Q: An exposed phenylalanine lies on a strand of the target, an S1 motif domain-containing protein from Actinomycetes, and a nanobody is designed to cover it.

The target: MSQHKVWQDFLARNSTGSVIDGTVTSVAPFGAFLEVAPGIHALLHASGYTDAPAVGASMPVRILDIDEEKVRLSVAPA

The starting nanobody: DVQLVESGGGLVQPGGSLRLSCAASESDFSLFYMAWYRQGPGEQRELVAVILHRDARNYADSVKGRFTISRDNAKNMVYLLMSNLRPEDTAVYYCNRVGRGPWGQGTQVTVSS

Here is the predicted structure of the unmutated complex.
Amino acid sequence: MSQHKVWQDFLARNSTGSVIDGTVTSVAPFGAFLEVAPGIHALLHASGYTDAPAVGASMPVRILDIDEEKVRLSVAPA
Amino acid sequence: DVQLVESGGGLVQPGGSLRLSCAASESDFSLFYMAWYRQGPGEQRELVAVILHRDARNYADSVKGRFTISRDNAKNMVYLLMSNLRPEDTAVYYCNRVGRGPWGQGTQVTVSS
């Protein structure tokens, strides 16, 4: 399945305010990346937590912003 | 799935520059966050730079102002321009879809004083 199809399916099921589960795949000083669907990542900005989440952790997040063209998702802890 | 091949590493003196390249095999390349990571001797792999499309770039504090990530979506390439290199930048450098795997072989950068 192409990433475009995965992304379109994600948008059909989710919007700003949706609470979804994400798995942390990488952590950097500016934030954590979570996989929220196969190949779809969201950014949890470092301002949204005090302690960085562990890589591999699953956690609920709330969608703050969606940029449909750039496949950009911003989230916060739910 | 996506294969990623890193190249451009080598031995340089402190203060030198290198440009690393990452070739991707997948045509959906432009839809991904892409990142460079590095792993020094006895250390864990750390993210040093990330790019989303062409608009947003973020860097680890340790490389900010010295490293520049860029991408050429038409060629399915990601680059890391490293300048003013220091011995502590010595590591194997990897390109990846922000930790999603699989990881490539990496490219060794050695900065010797």

How should I read the trials?

A: Every structure and outcome is a model's prediction, with no binding measured. Each trial alters the parent, the best nanobody so far. Numbering is sequential along each chain, not an antibody scheme.

Q: In CDR1, Asp28 rests against target Gln3 and hydrogen-bonds to its backbone. Does Asp28His make a better or worse predicted binder?

A: A worse one, with no reliable pose. Histidine may be a poor replacement for a carboxylate at the start of the target's helix.

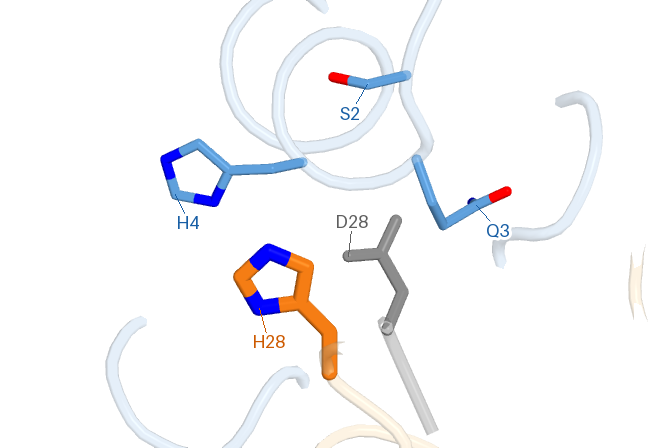
Asp28His near target Ser2, Gln3 and His4, with the old side chain gray, the new orange and target residues blue. In every panel, a dashed line is a polar contact in that particular model; the text goes by what most predictions agree on, which may be fewer bonds.

Q: Ala56, in CDR2, has no steady contact. Is Ala56Asp expected to help, or is it a liability?

A: It improves predicted binding and becomes the parent. Asp56 forms a salt bridge with target Arg72, and the binder's Tyr33 gains hydrogen bonds to the backbone of target Val71 and Leu73. The charge pair probably steadies this region.

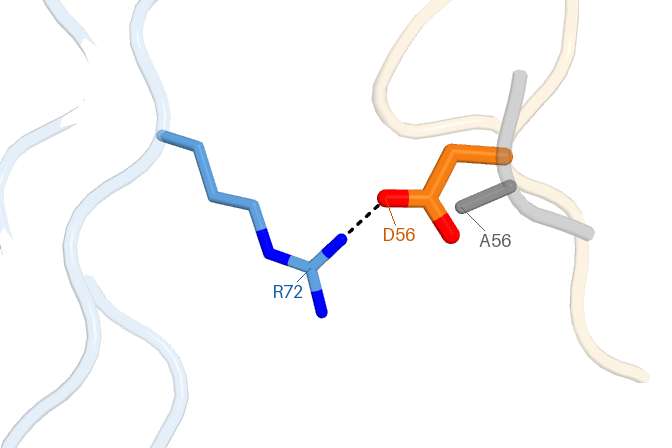
Ala56Asp beside target Arg72.

Q: Asp28 now hydrogen-bonds to the backbone of both target Gln3 and His4. Could Asp28Asn boost modelled binding?

A: No, predicted binding drops sharply, and the pose is uncertain. Asparagine keeps the shape but, like histidine, lacks the negative charge, which may be what suits the helix's exposed backbone NH groups.

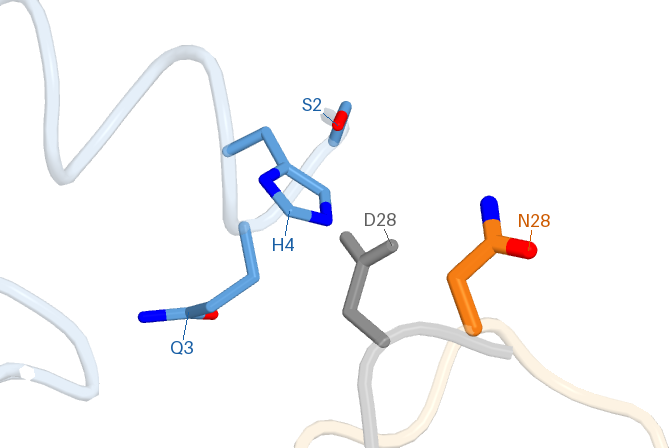
Asp28Asn laid onto the parent's pose, near target Ser2, Gln3 and His4.

Q: Asp56 pairs with target Arg72. Which is predicted to bind more tightly, Asp56Glu or the parent?

A: They look equivalent, so aspartate stays. Glutamate keeps the salt bridge, and the binder's Tyr33 adds contact with target Ala42. Charge seems to matter more than exact reach.

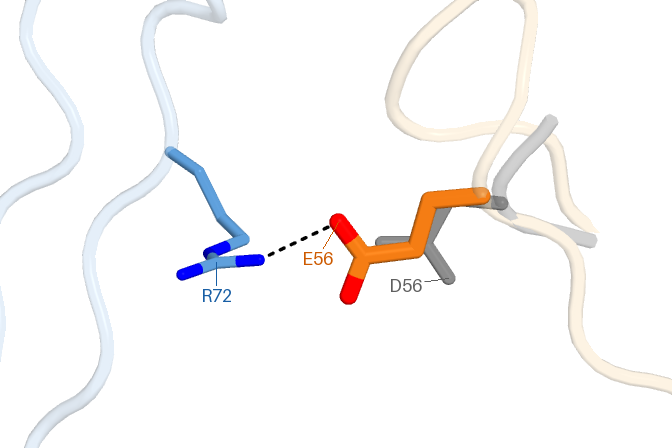
Asp56Glu beside target Arg72.

Q: Leu31, in CDR1, lies against target Gln3, His4 and Val71. Does Leu31Glu reduce predicted binding?

A: Yes, greatly, and no dependable pose emerges. Burying a charge against this partly nonpolar patch is probably costly.

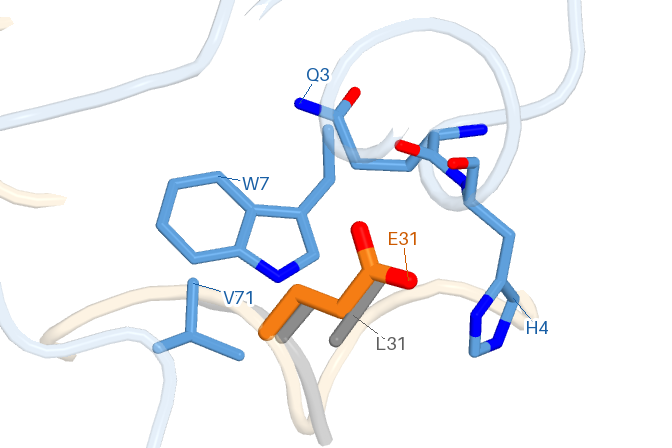
Leu31Glu laid onto the parent's pose, near target Gln3, His4, Trp7 and Val71.

Q: In CDR2, Leu52 only grazes target Phe33, and His53 leans on target Lys70. How does Leu52Phe+His53Ser compare with the parent?

A: It is predicted to bind far more tightly and becomes the parent. Phe52 meets target Phe33, Leu43 and Arg72, while Ser53 touches target Val71 and hydrogen-bonds to its backbone, a bond the binder's Tyr33 loses. The binder's Arg54 bonds to the backbone of target Glu69 and joins Asp56 against target Lys70. The loop seems to fit more closely, though this trial cannot divide the credit.

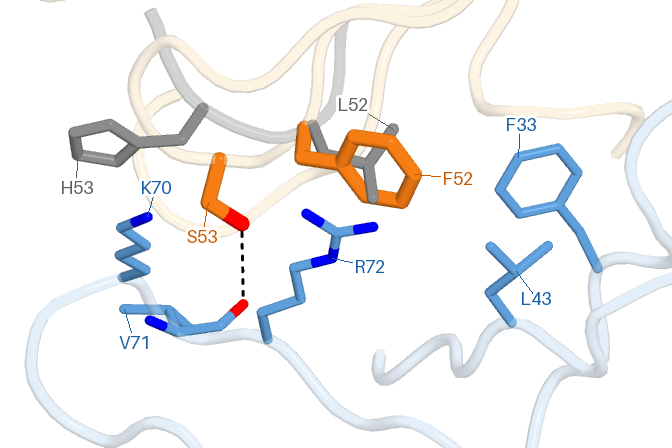
Leu52Phe+His53Ser among target Phe33, Leu43, Lys70, Val71 and Arg72.

Q: Val50, in CDR2, sits against target Phe30 and Phe33. Is Val50Phe a better or worse binder in the model?

A: Much worse, with no trustworthy pose. There is probably no room for another ring.

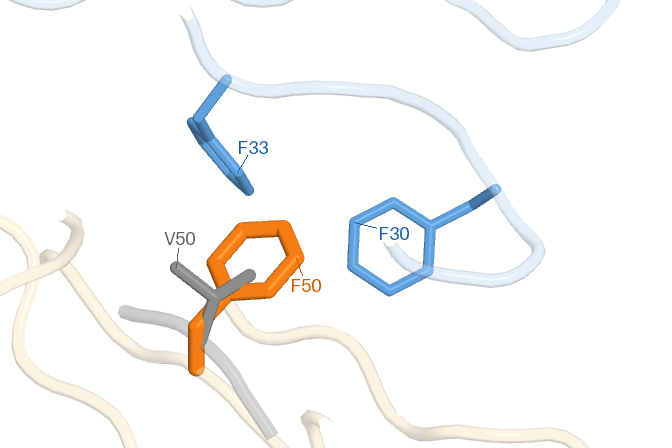
Val50Phe beside target Phe30 and Phe33.

Q: Ser53 hydrogen-bonds to the backbone of target Val71. Is Ser53Asn a predicted improvement or a liability?

A: A liability. Asparagine touches target Lys70 and Val71 but loses the hydrogen bond, and the binder's Phe52 loses target Leu43. The longer side chain may nudge the loop away.

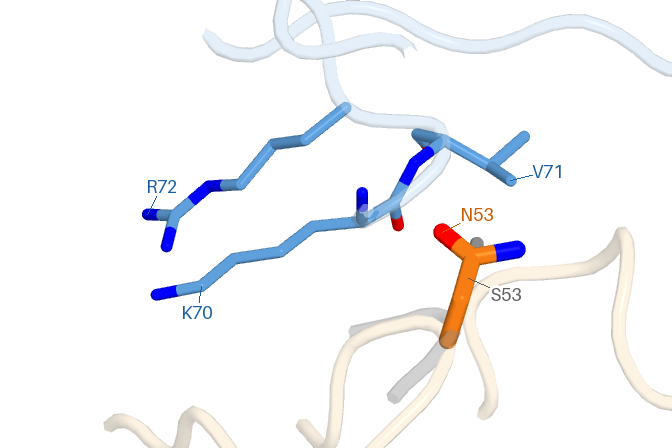
Ser53Asn near target Lys70, Val71 and Arg72.

Q: Gly99, in CDR3, brushes target Thr25 and Ser26. Could Gly99Asn strengthen computed binding?

A: No, it is predicted to weaken it severely, leaving the pose in doubt. Such faint contacts explain little; perhaps the loop needs glycine's small size or backbone freedom.

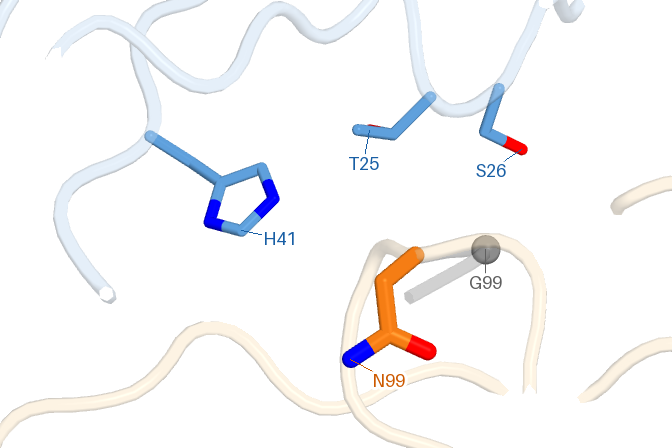
Gly99Asn near target Thr25, Ser26 and His41.

Q: Phe32, in CDR1, contacts target Gln3. Which should bind more tightly in the model, Phe32Tyr or the parent?

A: Neither, and phenylalanine stays. Tyrosine makes the same contact, and its hydroxyl apparently adds little.

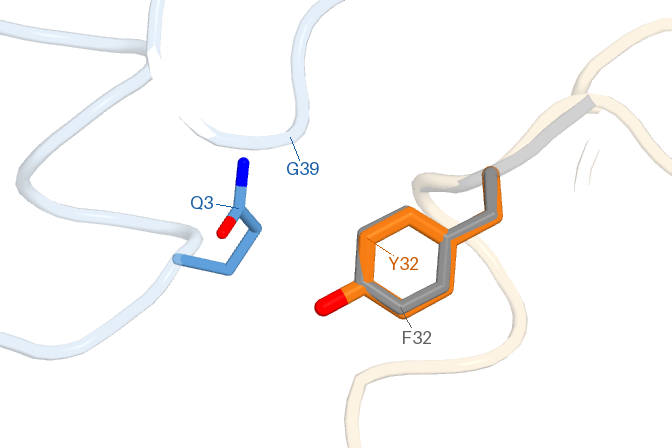
Phe32Tyr near target Gln3 and Gly39.

Q: Asp56 now forms salt bridges with both target Lys70 and Arg72. Does Asp56Trp lower predicted binding?

A: Yes, steeply, and the model finds no convincing pose. A bulky neutral ring cannot pair with those charges and may crowd the site.

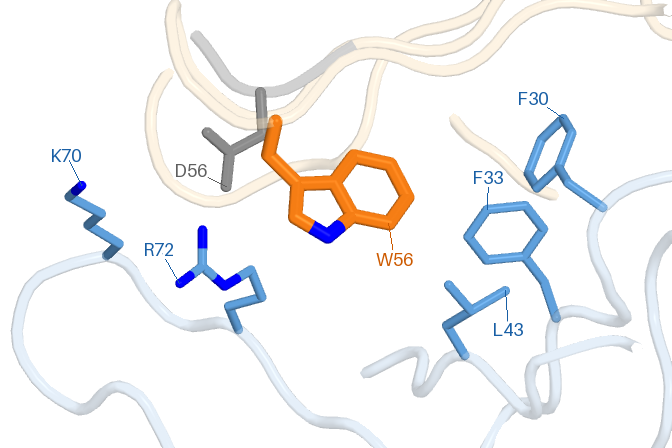
Asp56Trp near target Phe30, Phe33, Leu43, Lys70 and Arg72.

Q: The binder's Tyr33, in CDR1, touches target Phe33, His41, Ala42 and Arg72, and hydrogen-bonds to the backbone of His41 and Leu73. How does Tyr33Arg compare?

A: It is expected to bind far more weakly, and its placement is unreliable. Arginine probably cannot reproduce the fit of ring and hydroxyl, and would bring positive charge near target Arg72.

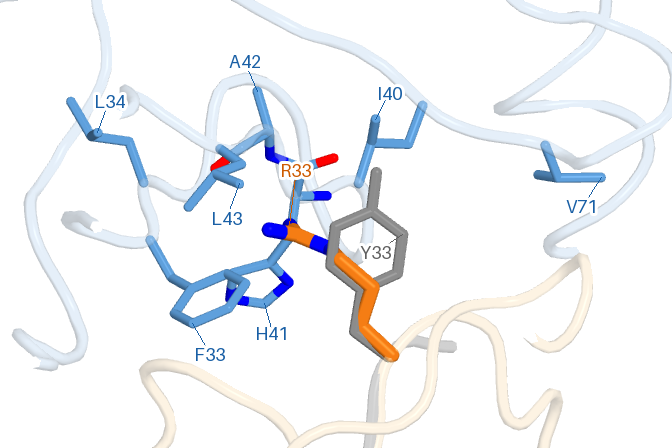
Tyr33Arg laid onto the parent's pose, near target Phe33, His41, Ala42 and Leu43.

Q: Tyr59, in CDR2, hardly reaches target Phe30. Does Tyr59Phe give a better or worse predicted binder?

A: It stays comparable, so tyrosine remains. Phenylalanine is equally peripheral, suggesting that the hydroxyl matters little here.

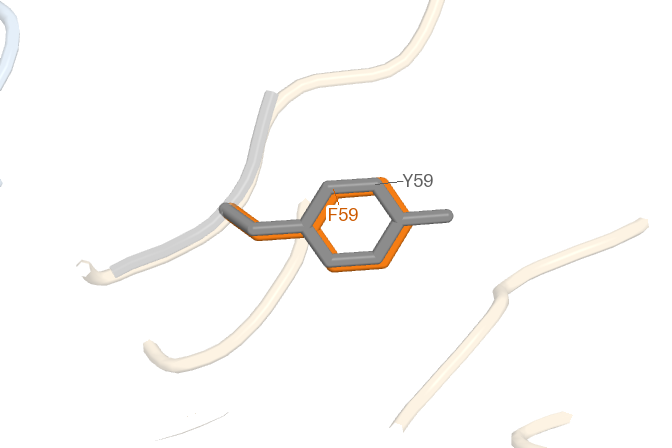
Tyr59Phe, with no target residue close enough to draw.

Q: Back at Val50, against target Phe30 and Phe33, does Val50Ala help or harm modelled binding?

A: It is a large predicted liability. Alanine still touches both rings, and the binder's Leu31 gains target Trp7, but the binder's Tyr33 loses target Arg72 and its bonds to the His41 and Leu73 backbone. Valine seems the size that keeps this core in register, with alanine too small and phenylalanine too large.

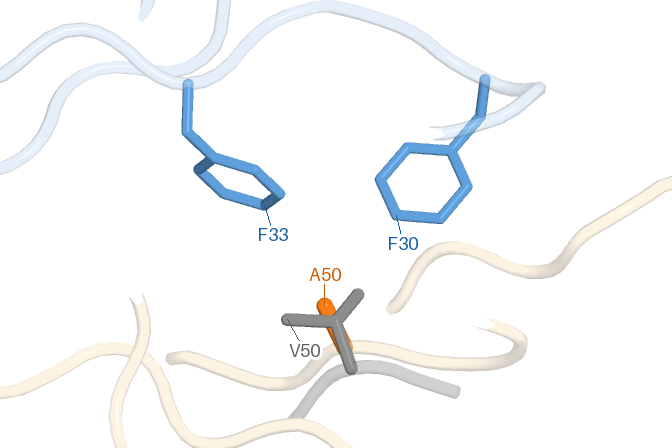
Val50Ala beside target Phe30 and Phe33.

Q: Leu31 contacts target Gln3, His4 and Val71. Could Leu31Phe boost predicted binding?

A: Yes, it likely does, and it becomes the parent. Phenylalanine keeps those contacts and adds target Trp7. Given the glutamate result, this patch appears to favor a large nonpolar group.

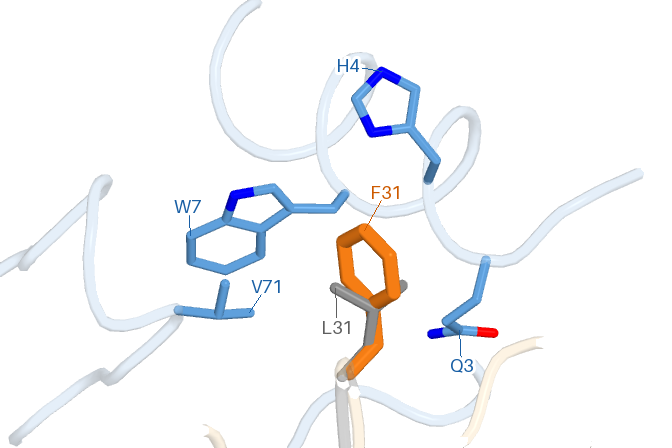
Leu31Phe among target Gln3, His4, Trp7 and Val71.

Q: Phe52 nestles against target Phe33, Leu43 and Arg72. Which is predicted to bind more tightly, Phe52Leu or the parent?

A: The parent, by a wide margin. Leucine keeps only Arg72, while the binder's Tyr33 loses target Arg72 and its Asp56 stops lying against target Lys70. With Ser53 unchanged, this isolates the ring's value, probably as a space filler supporting its neighbors.

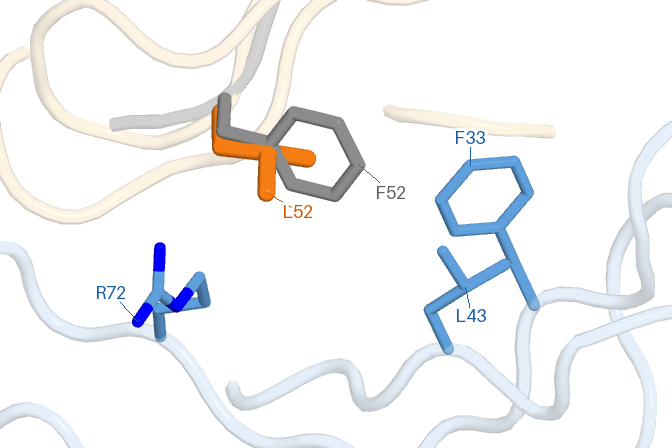
Phe52Leu near target Phe33, Leu43 and Arg72.

Q: Which design is best overall?

A: The one carrying Leu31Phe+Leu52Phe+His53Ser+Ala56Asp. It is predicted to bind far better than the start, with a confidently modelled interface.

Its sequence: DVQLVESGGGLVQPGGSLRLSCAASESDFSFFYMAWYRQGPGEQRELVAVIFSRDDRNYADSVKGRFTISRDNAKNMVYLLMSNLRPEDTAVYYCNRVGRGPWGQGTQVTVSS

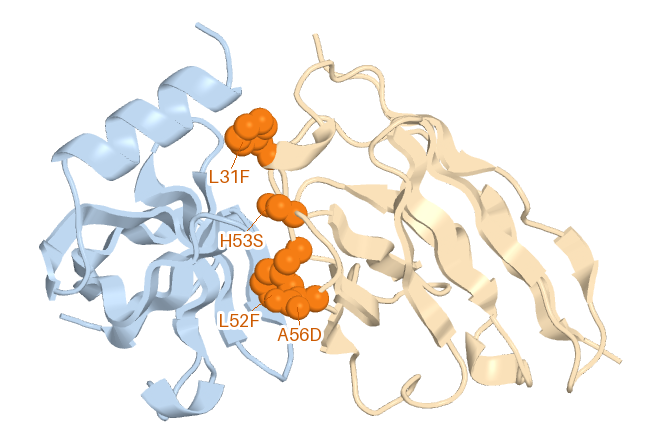
The final complex, with the target pale blue, the binder pale orange and side chains that differ from the start as orange spheres.

Q: What does this target want from a binder?

A: The predictions favor a closely fitted core around target Phe33: tyrosine at binder position 33, valine at 50 and phenylalanine at 52. At the target's helix, they favor aspartate at binder position 28 and phenylalanine at 31. Along target Lys70 to Arg72, they favor serine at 53 to bond with the backbone and an acidic residue at 56. The binder's Val98 and Arg100, which bond to target Thr25 and Glu35, also contribute contacts but go untested.

Binder positions 32 and 59 tolerate either phenylalanine or tyrosine. The predictions argue against losing the negative charge at 28 or 56, introducing charge at 31 or 33, resizing 50, shrinking 52, or putting asparagine at 53 or 99.